# Fitting a minibinder to the strand edge and helices of SecB

A tyrosine on a helix of the target, the preprotein translocase subunit SecB from Peptococcus, stood at one end of a largely hydrophobic site bordered by a strand edge. A 66-residue minibinder was varied against this site. All structures here were computed, and every gain, loss or tie is a prediction rather than a measurement.

Target sequence: MAGIEFHNYHLNEISYIRNNNFDPSEGTITLDIKPSVDLKYNDKSKEDKALVNFDLILGSLEDPKAAFQVVLKMTAHFSYNKDESDGRSFEQYLLENATAILYSYMRPMVSDIIMRANEFPNYILPVLNVTALLEEGNKE

Starting binder: GSWRLTATRDPDDIKLFTLTVEYTDDDGNVEEREFDIYDEDADEDDDPDLDFYRFATSTALYVFLN

The binder's first strand paired with target G27 to I33, while its helix ran past target F120 and I114 to that tyrosine, Y103. All mutations were in the binder, and each mutant was built on and compared with the running best, initially the starting design.

## Mutant 1

S2V/V63S/F64Y/L65Y came out behind in the prediction. Both new tyrosines, near the helix end, gave up their predecessors' contacts, including backbone hydrogen bonds with target Y103 and R107. The binder shifted and Y65 met target L128 instead, suggesting a poor fit for these polar-tipped rings.

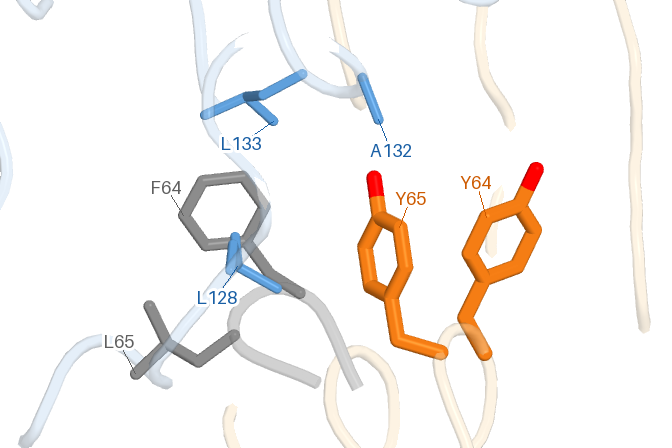
L65Y and F64Y near target L128 and L133, with the old binder overlaid on the new pose (old side chains gray, new orange, target blue). The close-ups each come from a single predicted structure, whose polar contacts are dashed; the description keeps to bonds found in a majority of the models.

## Mutant 2

D36P/S58A/A60M/F64A was predicted to bind better and became the running best. On the helix, M60 reached along target I29, T30 and L31, where alanine had only grazed L31. The smaller A64 kept target I33 and the hydrogen bond with Y103, while A58 traded a hydrogen bond for contact with target Y123. Flexible methionine plausibly filled spare room, though no mutation was tested alone.

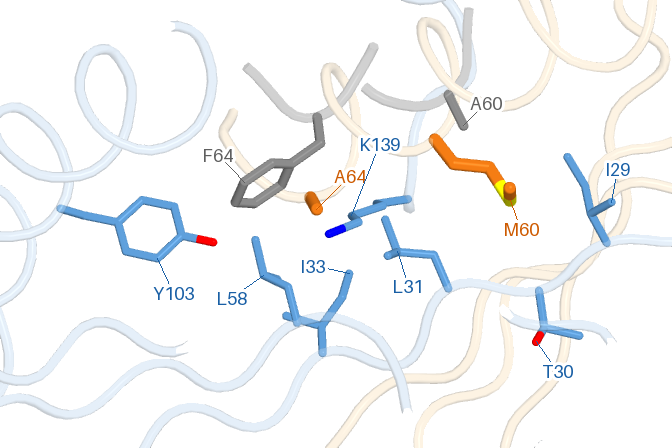
F64A and A60M beside target I29, L31, I33 and Y103.

## Mutant 3

With R4E/F35I/A58R/Y62W, the modelled interaction got much weaker. On the first strand, R4 had formed salt bridges with target D32 and D63; glutamate put a like charge beside them, probably causing repulsion. Binder positions 35 and 62 also lost their contacts.

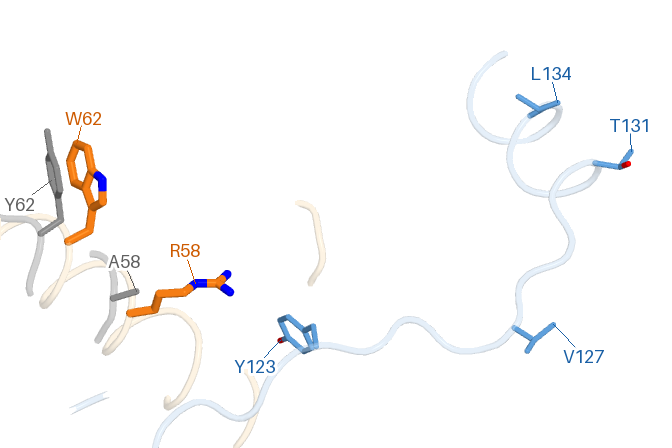
A58R and Y62W near target Y123, V127 and L134.

## Mutant 4

R4E/R33P/D41T/F52L was computed to be strongly unfavorable. E4 again faced the target's aspartates, the third strand lost R33's salt bridge to target E140, and a loop lost D41's hydrogen bond to target N129. L52 gained target T28 and I29 in a shifted pose, but the recurring charge clash looked the likelier influence.

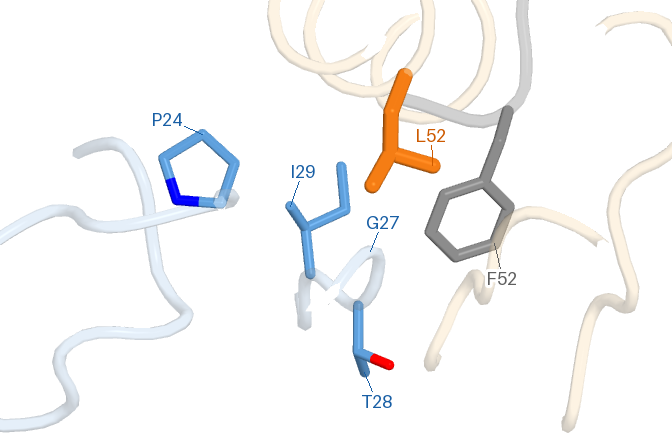
F52L beside target G27, T28 and I29.

## Mutant 5

R33E/F35Y/T59V/A64G was predicted to be harmless but no improvement, so the running best stayed. The salt bridge to target E140 vanished, suggesting it was dispensable. G64 lost touch with target I33 but kept the hydrogen bond with Y103, which needs only the binder's backbone.

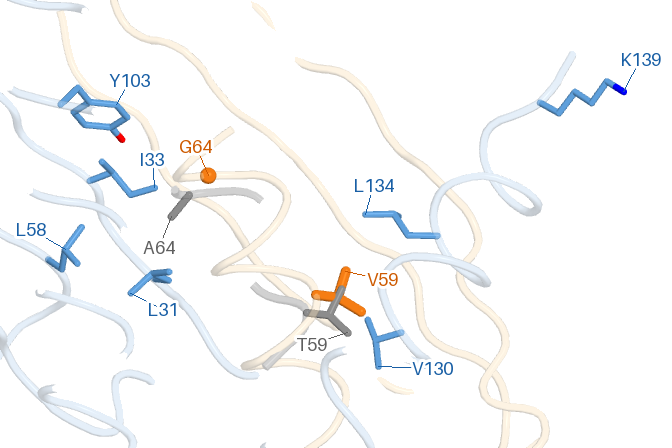
A64G and T59V near target I33, Y103 and V130.

## Mutant 6

F35R/D41V/F52L/L65F was predicted to bind worse. At the helix end, F65 kept leucine's partners and added target L56 and L58. However, R35 lost phenylalanine's contacts with target G137 and N138, and V41 could not hydrogen-bond to target N129. Those losses may have outweighed the extra packing, or the ring may have fitted poorly.

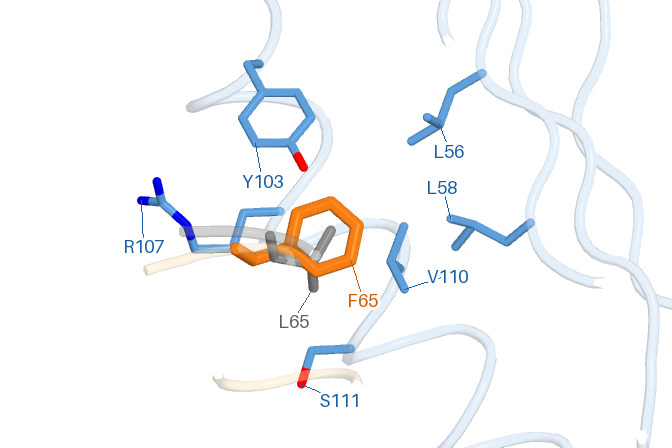
L65F among target L56, L58, Y103 and R107.

## Mutant 7

The modelled interaction got weaker with T57A/M60L/L61I/A64F, all on the helix. The restored F64 touched more of the target, including L56 and V110, but the hydrogen bond with Y103 disappeared and the binder moved. I61 also exchanged target L31 for F120. The ring may have displaced the helix.

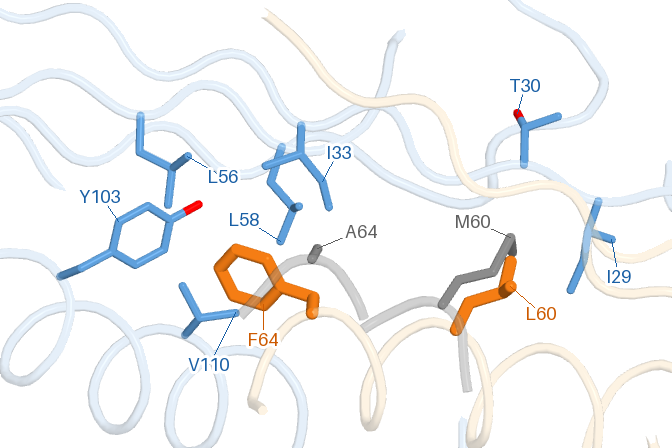
A64F and M60L near target I29, I33, Y103 and V110.

## Mutant 8

A7I/Y53E/T57I/Y62H came out ahead in the prediction and was carried forward as the running best. Mid-helix, I57 touched target F68 as well as F120; replacing threonine's hydroxyl with hydrocarbon plausibly suited these aromatic rings. E53 swapped target F120 for P24, and I7 preserved the strand pairing. H62 dropped tyrosine's contacts with target V127, T131 and L134, so those seemed optional.

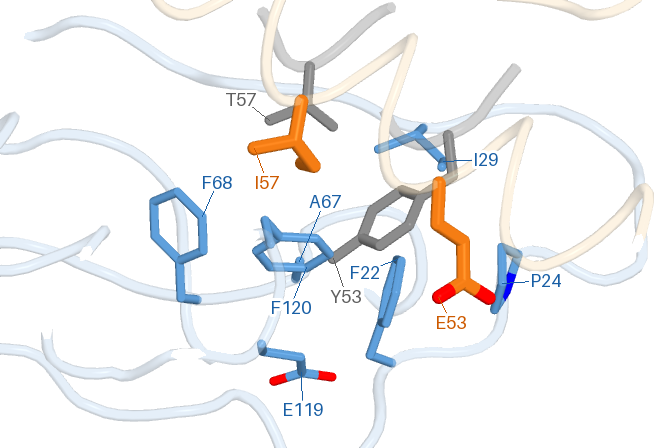
Y53E and T57I near target P24, I29, F68 and F120.

## Mutant 9

W3M/L61M/A64Y/L65F was predicted to be very harmful. M3 still paired with the target strand but lost tryptophan's contact with target P35. Y64 lost the hydrogen bond with target Y103. Although M61 and F65 gained neighbors, adjacent rings may have crowded the helix end.

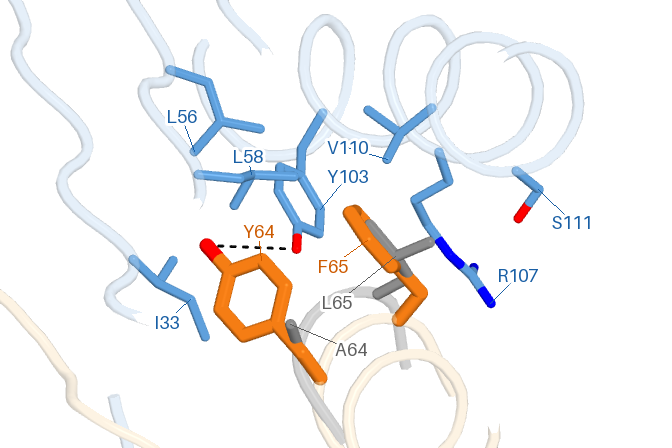
L65F and A64Y near target I33, Y103 and R107.

## Mutant 10

L19F/E32N/E34K/P36Y was computed to be unfavorable. None of the replaced residues, on the second and third strands, had steadily touched the target. Y36 now met target E136 and K34 brushed it, while binder R9 lost its packing against target G27. These small changes did not clearly explain the result.

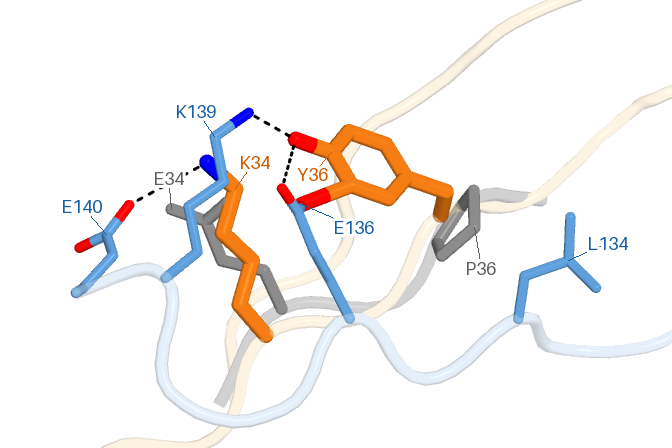
P36Y and E34K near target E136.

## Mutant 11

I7Y/E34Q/P36R/L61I fell far behind in the prediction. Y7 maintained the strand pairing, Q34 and R36 gained backbone hydrogen bonds with target N138 and L133, and I61 added target L31. The contacts left the drop unexplained.

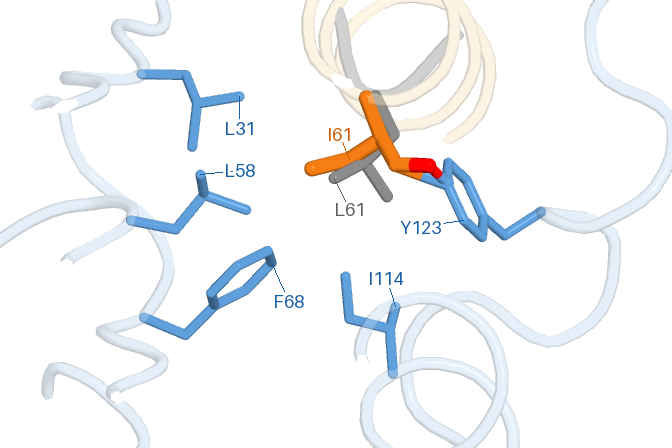
L61I near target L31, F68 and I114.

## Mutant 12

For I7L/E53S/R54F/A58D, predicted binding was worse. On the helix, the short S53 exchanged target P24 and I29 for F22, and F54 moved from target Y123 to F120. D58 set a charge against that tyrosine, possibly paying to shed water without gaining a salt bridge.

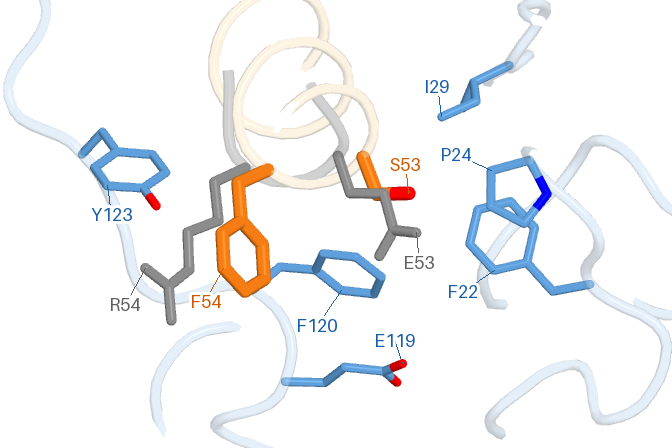
E53S and R54F near target F22, P24, F120 and Y123.

## Mutant 13

R33H/A56I/A58L/M60A made the modelled interaction far weaker. Back to alanine, position 60 kept target L31 but lost I29 and T30, supporting a role for methionine's reach. L58 pressed against target Y123 and P126, H33 lost arginine's hydrogen bond to target G137, and the pose changed.

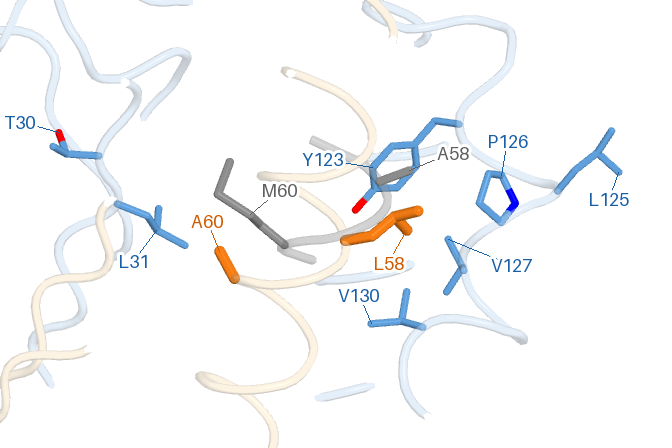
M60A and A58L near target T30, L31, Y123 and P126.

## Mutant 14

G1E/L5Y/R33I/E53D was predicted to bind much worse. On the first strand, Y5 kept leucine's contacts, but binder W3 and A64 both lost their packing against target I33, perhaps because the ring intruded. I33 on the binder also lost the hydrogen bond to target G137.

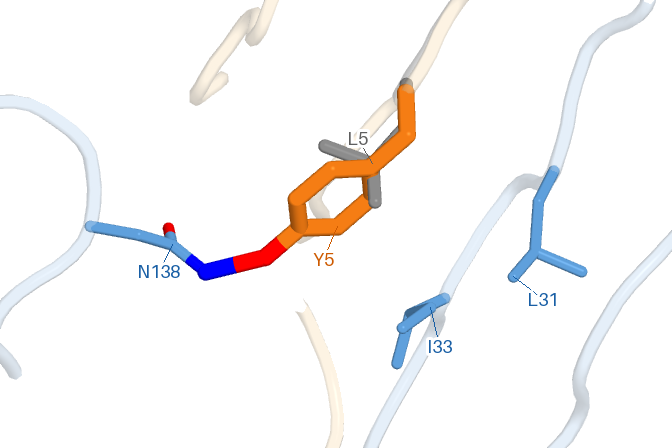
L5Y beside target L31 and I33.

## Mutant 15

L5F/D39T/I57E/L65F came out far behind in the prediction. F5 added target L128, but E57 left target F68 and F120, as might be expected of a charge facing hydrophobic rings. The binder shifted, and its helix lost contact with target Y103, R107, V110 and I114.

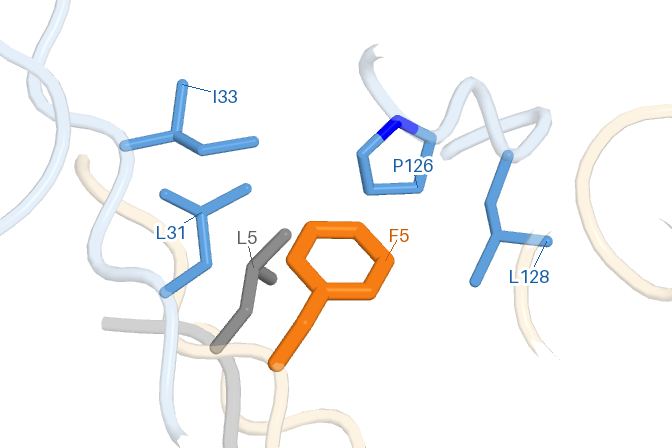
L5F near target L31, I33 and L128.

## Mutant 16

T8V/R33E/F35Y/M60I was predicted to be harmful. The shorter, branched I60 lost target T30. E33 gave up the hydrogen bond to target G137 and sat near the like-charged E136. Because R33E/F35Y had appeared in a neutral mutant, position 60 was a reasonable suspect, although the background had since changed.

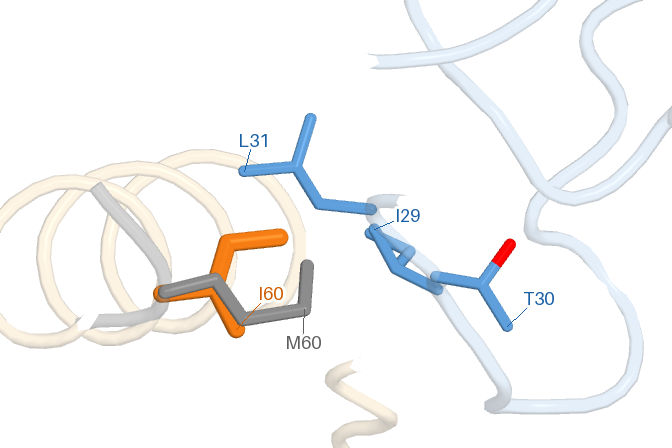
M60I beside target I29, T30 and L31.

## What the predictions favor against SecB

The overall best was mutant 8, which included the mutations of mutant 2. It was predicted to bind far better than the starting design, with a confidently modelled interface.

Final binder: GSWRLTITRDPDDIKLFTLTVEYTDDDGNVEEREFPIYDEDADEDDDPDLDFERFAIATMLHVALN

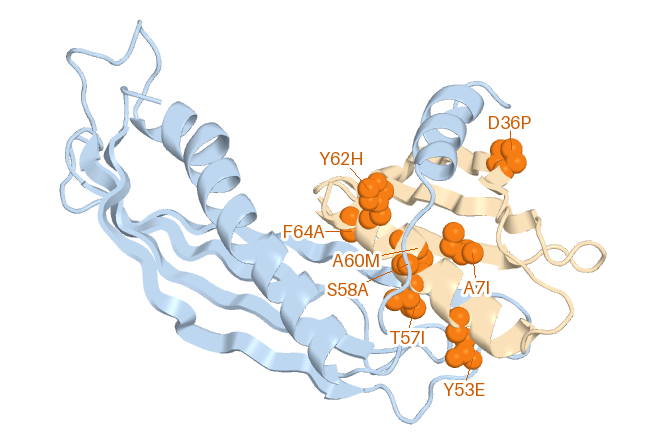
The final complex, with the target pale blue, the binder pale orange and side chains that differ from the start as orange spheres.

Mutations always came in groups, so individual preferences remain inferences. The predictions favored a binder strand paired with target G27 to I33, carrying a broad ring at position 3 against target P35, a positive charge at 4 for target D32 and D63, and leucine at 5.

Along the binder helix, they favored hydrophobic side chains of the appropriate size: isoleucine at 57 for target F68 and F120, a long methionine at 60 for target I29 to L31, and leucines at 61 and 65 for target I114 and V110. Positions 58 and 64 did best small, with the backbone at 64 hydrogen-bonded to target Y103.

The predictions argued against negative charge at binder positions 4 and 57, and against introducing aromatic rings at 5, 64 or 65, even when those rings touched more of the target.